# A nanobody against the helices and strand of a ParE-like toxin

The nanobody covers a surface where a beta strand runs beside two helices and their connecting loop. This surface belongs to the target, a type II toxin-antitoxin system ParE-like toxin domain-containing protein from Dyadobacter.

Target sequence: MRYKVIVTSKVLKYIKKLSARDYKIVANALEGLAADPYAGDVKKMKAYDHTFRKRAGNYRIIYEINGDILLVDVLDIGDRKNIYE

Starting nanobody: QVQLQESGGGLVQPGGSLRLSCAASGFTFSDYSMSWVRQAPGEGREWVSYILLPYDFTYYADSVKGRFTIARDNVKNTLYLLMDSLKSDDTAVYYCARHNKDTFVLGGPDGLDVWGQGTQVTVSS

Backbone model:
């Protein structure tokens, strides 16, 4: 069962500026969310309902899961040193 | 006018190969991520493959992984789908489609803003 993964324009602009190496790491992680948004280095964020963090190399991807409609909404992404400590 | 036109479909035996082409016109082809989507009779549209900007990394549905190859030629403004080891389950109309610049949708046919008319692929003994 595949999830639809939606990336906001903010997140899209961020990932388009990445090096080829970092882009591949992040894009593979986003594709992995479509296959299984619960798999991998994933943690539920306590402050928010249905919000998760997935680690992809030095980046963290913040997203919401709506299981009723098989949707992943990617809210934010950032380098761990700047955003997600 | 923004257009995508698929070609290269046809009748092929199981185990056979086909190359689909998609000619793009009326927009800057190299500025867009691109996809192939298929629809079998009586079924919904199923994502097959996409090629993502800016580095043209490729991704495939599990059902075609290892058998199909997406490629693009930005000089000829053409998207390709090289299909090997075809199976009867691959019988469908194949559509070329352009990703929306302002939204990025993975894992399905949503987020595609321009579609071709489709080319029929029939895999039959």
């Amino acid at each position: 069962m595949r999830y639809k993964v939606i990336v906001t324009s903010k997140v899209l602009k961020y990932i388009k500026k990445l090096s080829a190496r970092d882009y591949k790491i992040v894009a593979n992680a986003l594709e992995g969310l479509a296959a299984d948004p619960y798999a991998g280095d994933v943690k539920k964020m306590k402050a928010y309902d249905h919000t998760f963090r997935k680690r992809a190399g030095n980046y963290r991807i913040i997203y919401e899961i709506n299981g009723d409609i098989l949707l992943v909404d990617v809210l934010d992404i950032g380098d761990r040193k700047n955003i997600y400590e | 006018q923004v257009q995508l036109q698929e070609s290269g479909g046809g009748l092929v035996q199981p185990g056979g190969s086909l190359r689909l082409s998609c000619a793009a016109s009326g927009f800057t082809f190299s500025d867009y991520s691109m996809s192939w989507v298929r629809q079998a009779p009586g079924e919904g549209r199923e994502w097959v493959s996409y090629i993502l900007l800016p580095y043209d990394f490729t991704y495939y549905a599990d059902s075609v992984k290892g058998r199909f190859t997406i490629a693009r030629d930005n000089v000829k403004n053409t998207l390709y789908l090289l299909m090997d080891s075809l199976k009867s389950d691959d019988t469908a109309v194949y559509y070329c489609a352009r990703h929306n610049k302002d939204t990025f949708v993975l894992g399905g046919p949503d987020g595609l803003d321009v579609w071709g008319q489709g080319t029929q692929v029939t895999v039959s003994s």

All structures and binding outcomes here are computed, and none has been measured. Numbering runs sequentially along each chain, without an antibody scheme. Residues belong to the binder unless marked as the target's, and most lie in the binding loops CDR2 and CDR3.

## The helical face and its borders

Predicted effect on affinity of p.Tyr50Ser, p.Leu106His and p.Gly107Arg together: strongly detrimental. In the starting design, Tyr50 hydrogen-bonds to target Glu31, Leu106 pairs its backbone with target Val5 and rests on target Leu30, and Gly107 grazes target Arg2. The variant cannot be placed reliably. A polar ring beside leucine, or two arginines close together, could be unfavorable, but the replacements cannot be judged separately.

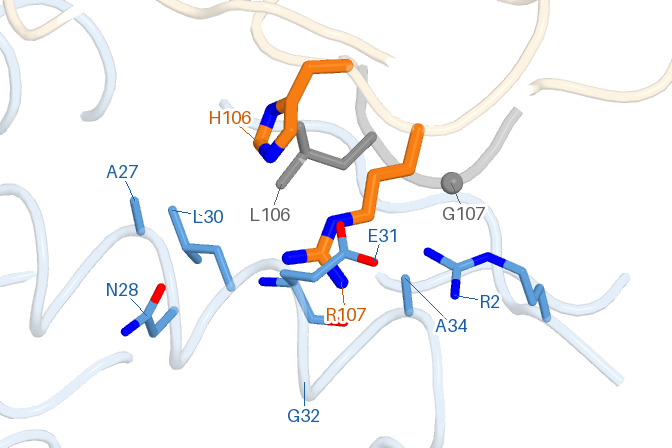
p.Leu106His and p.Gly107Arg laid onto the earlier pose near target Arg2, Leu30 and Ala34, with old side chains gray, new ones orange and target residues blue. In every panel, a dashed line is a polar contact in that particular model; the discussion ignores those that don't recur across predictions.

Were the binder to take on p.Leu53His, the predicted result would be an improvement in binding. Both residues at this CDR2 position make a backbone hydrogen bond to target Tyr23, but histidine also lies against target Lys16. Its polar ring may suit a lysine neighbor better than leucine does. This variant becomes the best design so far.

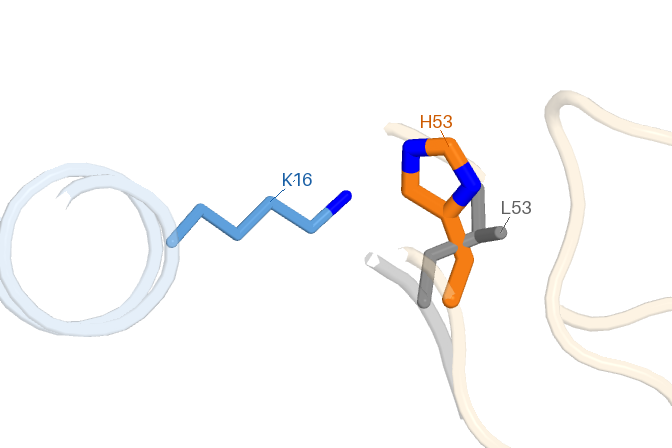
p.Leu53His beside target Lys16.

The binder is changed by p.Pro54Ile. What follows for modelled binding is severe impairment. Pro54 sits against target Tyr23, and with isoleucine no dependable pose emerges. Proline restricts the backbone, so it may hold CDR2 in a shape that another hydrophobic residue cannot maintain. Pro54 stays.

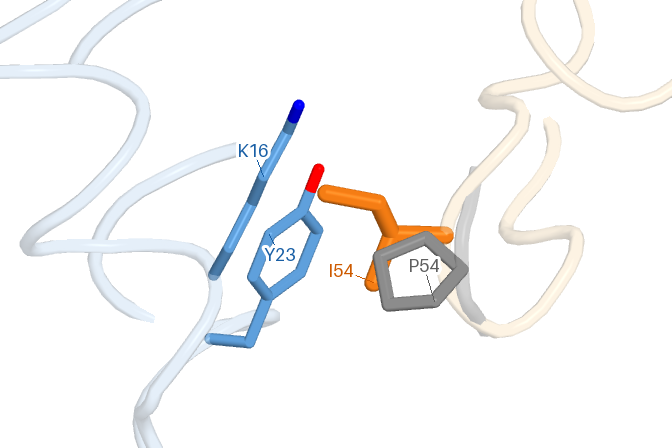
p.Pro54Ile with target Lys16 and Tyr23.

## Around target Lys4 and the loop between the helices

Expected effect on affinity of p.Tyr59Pro, p.Asp102Ile and p.Asp110Glu: highly detrimental. Tyr59 covers target Ala27, Asn28 and Glu31, hydrogen-bonding to the asparagine. Asp102 only skims the surface, while Asp110 forms a salt bridge with target Lys4. The variant's placement is uncertain, and it is set aside. Proline removes the aromatic ring and may distort the backbone, though the other replacements could contribute.

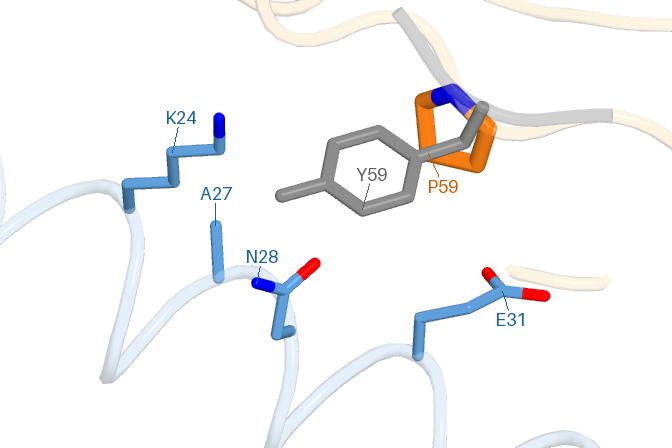
p.Tyr59Pro facing target Ala27, Asn28 and Glu31.

With p.Gly108Thr, predicted binding would stay about the same. Gly108 in CDR3 has no consistent partner, whereas threonine reaches target Lys4. An added contact need not bring a net benefit, and glycine remains in the best design so far.

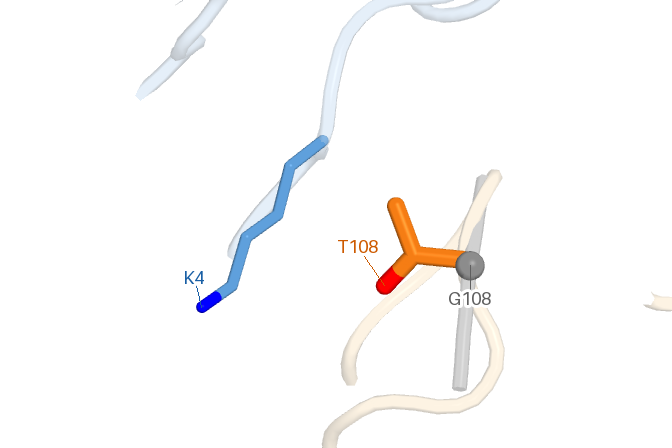
p.Gly108Thr next to target Lys4.

The binder receives p.Tyr55Leu, p.Gly107Leu and p.Asp110Arg. A large loss of computed binding follows. Tyr55 normally hydrogen-bonds to the target backbone at Leu18 and lies across target Ser19, Ala20 and Tyr23. No trustworthy pose is available for this variant, which is dropped. Plausibly, Leu55 misses the hydrogen bonding, Leu107 crowds target Arg2 and Tyr3, or Arg110 repels target Lys4.

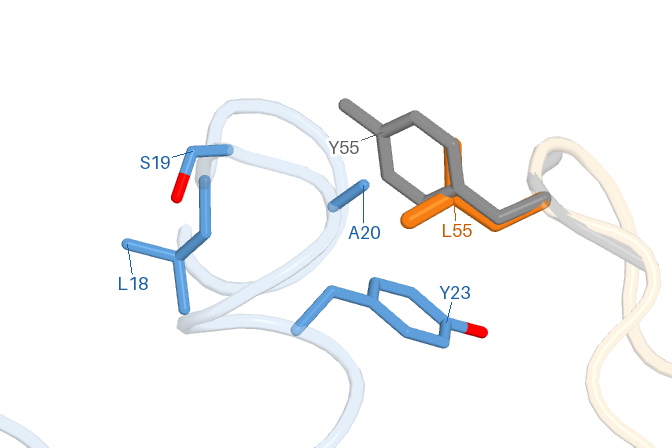
p.Tyr55Leu laid onto the earlier pose beside target Leu18, Ser19, Ala20 and Tyr23.

## Between helix and strand

Modelled effect on affinity of p.Leu52Tyr: strongly detrimental. Leu52 only brushes target Tyr23 and Ala27. Tyrosine settles against target Tyr23, but Tyr55 loses its hydrogen bond to the backbone of target Ala20, and Phe104 and Val105 lose their packing against target Val7 and Lys4, respectively. The larger ring seems to unsettle both loops, so Leu52 stays.

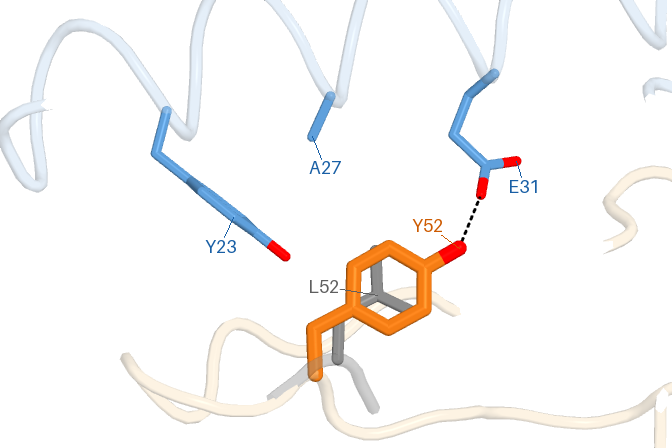
p.Leu52Tyr near target Tyr23, Ala27 and Glu31.

Were the binder to adopt p.Leu106Thr, little change in binding would be expected. Backbone pairing with target Val5 survives. Threonine gives up leucine's contact with target Leu30 but leans on target Val5 and adds a hydrogen bond to its backbone. The exchange appears roughly even, and Leu106 is retained.

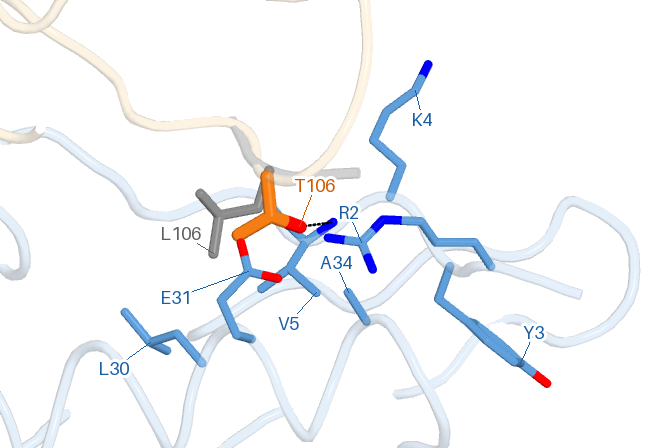
p.Leu106Thr among target Val5, Leu30, Glu31 and Ala34.

## Beside target Lys16 and Lys24

The binder is changed by p.Lys101Glu. What follows for predicted binding is enhancement. Lys101 in CDR3 scarcely reaches target Leu12, while glutamate rests against it and forms a salt bridge with target Lys16. Reversing the charge probably turns an unfavorable pairing into an attractive one. Glu101 joins His53 in the best design so far.

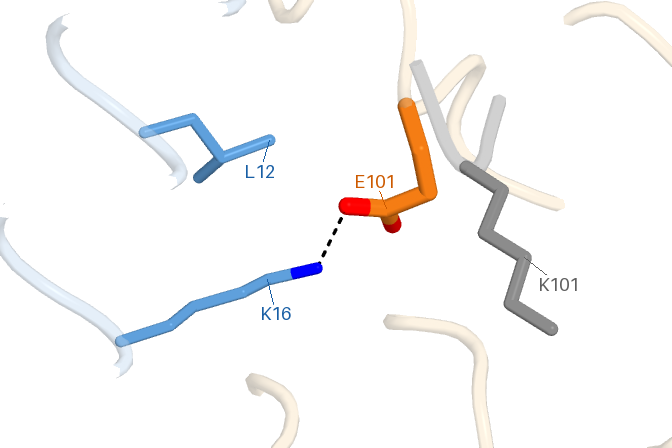
p.Lys101Glu with target Leu12 and Lys16.

Computed effect on affinity of p.Phe57Leu: detrimental. Phe57 in CDR2 spans target Ala20, Tyr23 and Lys24, and leucine no longer reaches the alanine. Elsewhere, Asp102 gains a backbone hydrogen bond with target Ser9, but Phe104 stops packing against target Val7. A broad ring seems to cover this helix better, and Phe57 stays.

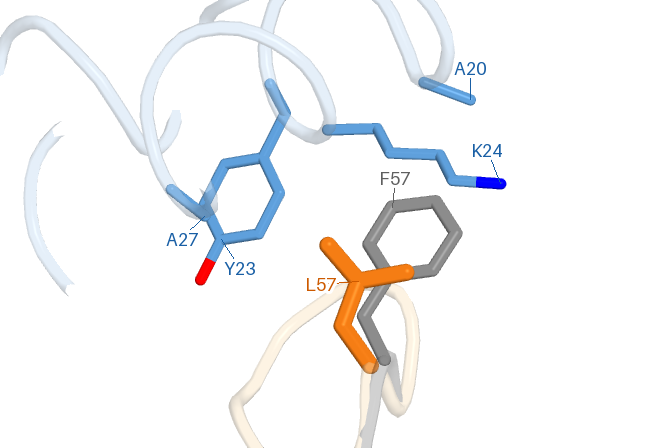
p.Phe57Leu over target Ala20, Tyr23 and Lys24.

Were the binder to take on p.Glu101Gln, the result would be a loss of predicted binding. Glutamine is similar in size but neutral, so the salt bridge to target Lys16 disappears, and contact with target Leu12 fades. Asp102 and Phe104 show the same changes as in the preceding variant. The comparison suggests that negative charge matters in this setting, and Glu101 is kept.

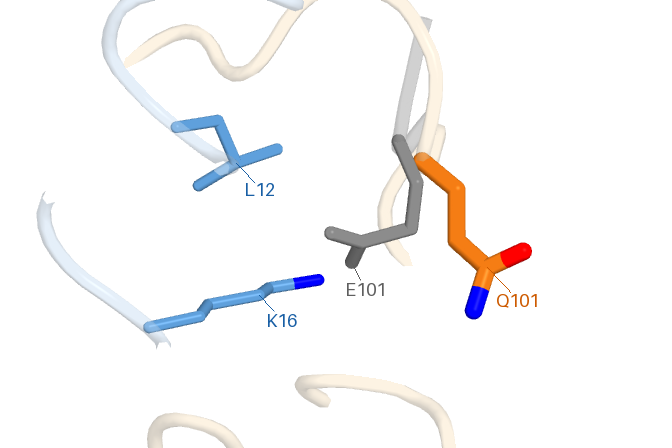
p.Glu101Gln beside target Leu12 and Lys16.

## CDR3 along the strand, CDR2 across the helix

The binder receives p.Thr103Ile, p.Phe104Leu and p.Gly108Thr. Modelled binding improves. Thr103 hardly meets target Val7, whereas Ile103 makes a hydrophobic contact with target Ile6. Leu104 preserves phenylalanine's backbone pairing with target Val7 and its packing against target Val7 and Leu12, and Thr108 reaches target Lys4.

The gain comes even though the salt bridges from Glu101 to target Lys16 and from Asp110 to target Lys4 are lost. A better fit along the strand may compensate, but no single replacement can take the credit, and Thr108 alone makes little difference in the earlier variant. All three are carried forward.

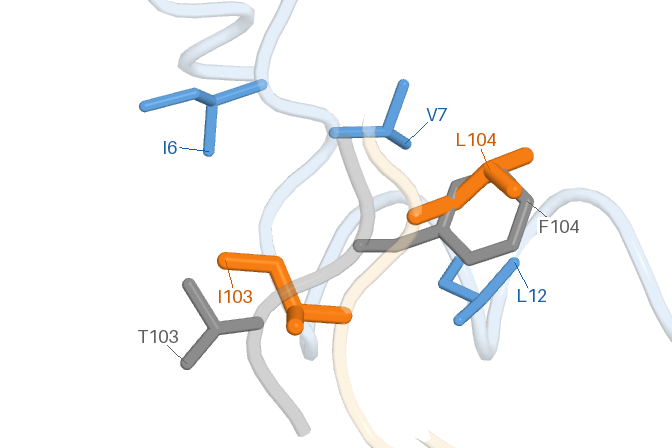
p.Phe104Leu and p.Thr103Ile with target Ile6, Val7 and Leu12.

Effect on affinity of p.Tyr50Asn, p.Phe57Tyr and p.Ile103Thr: essentially none expected. Asn50 keeps the hydrogen bond to target Glu31 without tyrosine's packing. Tyr57 retains the ring contacts and adds a hydrogen bond to the backbone of target Ala20, while Thr103 meets target Thr8 instead of Ile6. The Asp110 salt bridge also returns. Gains and losses may cancel, and the best design so far is unchanged.

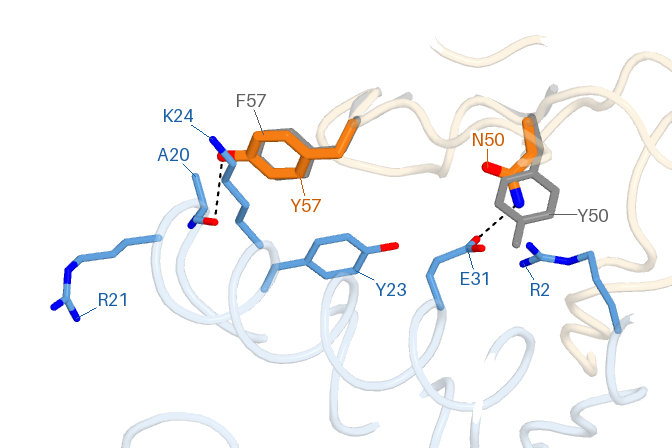
p.Phe57Tyr and p.Tyr50Asn with target Ala20, Tyr23, Lys24 and Glu31.

With p.Tyr59Ser, p.Leu104Ile and p.Thr108Pro, predicted binding would fall sharply. Ile104 and Pro108 keep their predecessors' contacts, but Ser59 offers only a hydrogen bond to target Glu31 in place of tyrosine's broad coverage and bonds to target Asn28. Phe57 shifts its contacts along the helix, and both Gly107 and framework Trp47 lose target Arg2. The missing ring is a plausible cause, as is a reshaped CDR3. None of these replacements is kept.

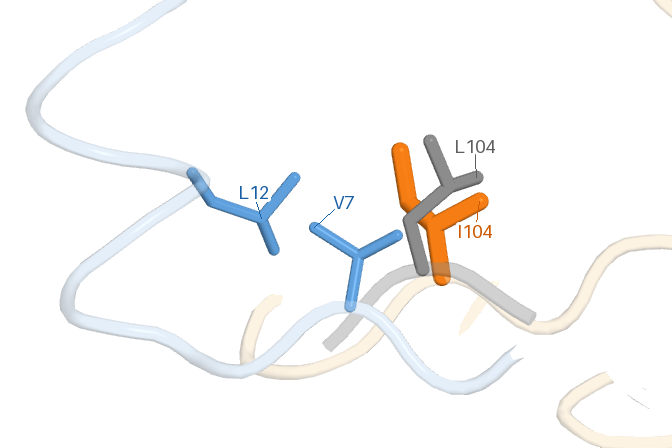
p.Leu104Ile near target Val7 and Leu12.

The binder is changed by p.Tyr55Trp, p.Glu101Asn and p.Leu104Ala. Severe impairment of computed binding follows, and the variant, which has no reliable pose, is dropped. Alanine is probably too short to span target Val7 and Leu12 as leucine does. Tryptophan also adds bulk at the target's connecting loop, and asparagine removes a charge that now only grazes target Lys16, so the cause is unresolved.

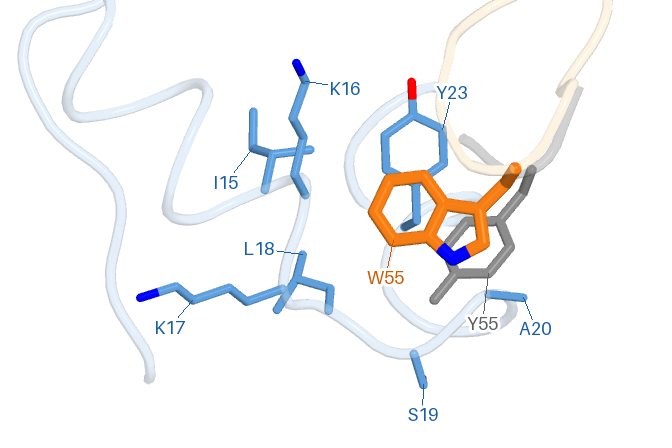
p.Tyr55Trp near target Lys16, Leu18, Ser19, Ala20 and Tyr23.

Predicted effect on affinity of p.Leu106Trp: highly detrimental. Tryptophan keeps the backbone pairing and extends the packing from target Leu30 to target Val5, Val7 and Glu31. However, Trp47 leaves target Arg2, and Tyr50 no longer rests on target Glu31. Since the smaller threonine is tolerated, excess bulk is the likely problem. Leu106 stays.

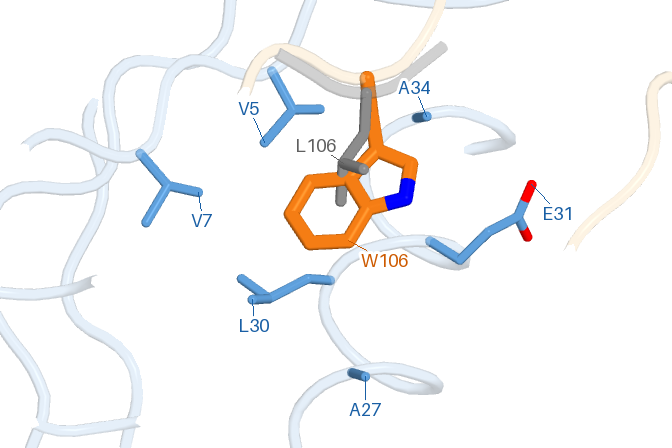
p.Leu106Trp among target Val5, Val7, Leu30 and Glu31.

Were the binder to adopt p.Tyr55Trp, p.Tyr59Met and p.Asp102Glu, weaker binding would be expected. Trp55 reproduces tyrosine's contacts, and Glu102 is as peripheral as aspartate. Met59 touches only target Glu31, giving up the hydrogen bonds to target Asn28, while Phe57 trades target Ala20 for target Ala27 and Asn28. This points toward position 59 without isolating it. The variant is not kept.

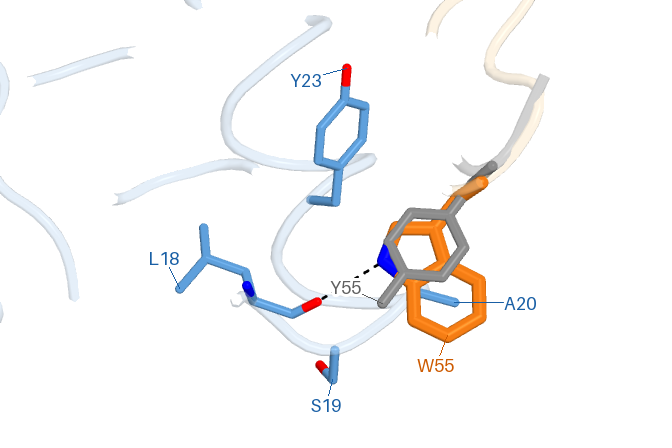
p.Tyr55Trp against target Leu18, Ser19, Ala20 and Tyr23.

The binder receives p.Val105Phe. What follows is a steep decline in modelled binding. Valine lies against target Lys4, whereas phenylalanine meets target Ile6. Although Leu106 gains packing against target Val5 and the Asp110 salt bridge returns, Trp47 and Gly107 both lose target Arg2. The ring may displace this end of the interface, and Val105 stays.

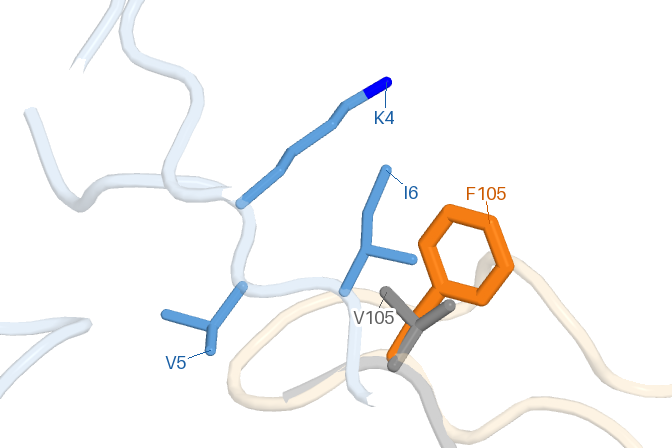
p.Val105Phe along target Lys4, Val5 and Ile6.

## The whole interface

The best design overall carries p.Leu53His, p.Lys101Glu, p.Thr103Ile, p.Phe104Leu and p.Gly108Thr. It is predicted to bind far better than the start, with a confidently modelled interface.

Final sequence: QVQLQESGGGLVQPGGSLRLSCAASGFTFSDYSMSWVRQAPGEGREWVSYILHPYDFTYYADSVKGRFTIARDNVKNTLYLLMDSLKSDDTAVYYCARHNEDILVLGTPDGLDVWGQGTQVTVSS

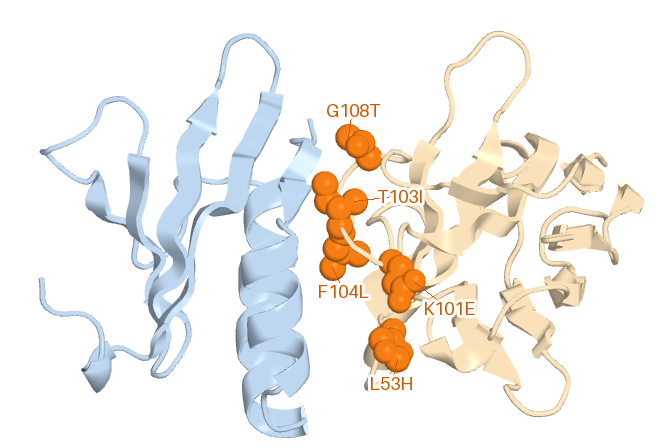
The final complex, with the target pale blue, the binder pale orange and side chains that differ from the start as orange spheres.

On the helical face, the predictions favor aromatic coverage with polar anchors: Tyr55 at the connecting loop, a ring at position 57 over target Tyr23 and Lys24, and Tyr59 at target Asn28. They also favor proline at 54 and, near target Lys16, histidine at 53 and glutamate at 101, although the glutamate's salt bridge is absent from the final model.

Along the strand, they favor backbone pairing from positions 104 and 106 to target Val7 and Val5, supported by moderately sized, mostly hydrophobic side chains at 103 through 106. They argue against large aromatic residues at 52, 105 and 106, each of which makes new contacts locally while costing established ones elsewhere.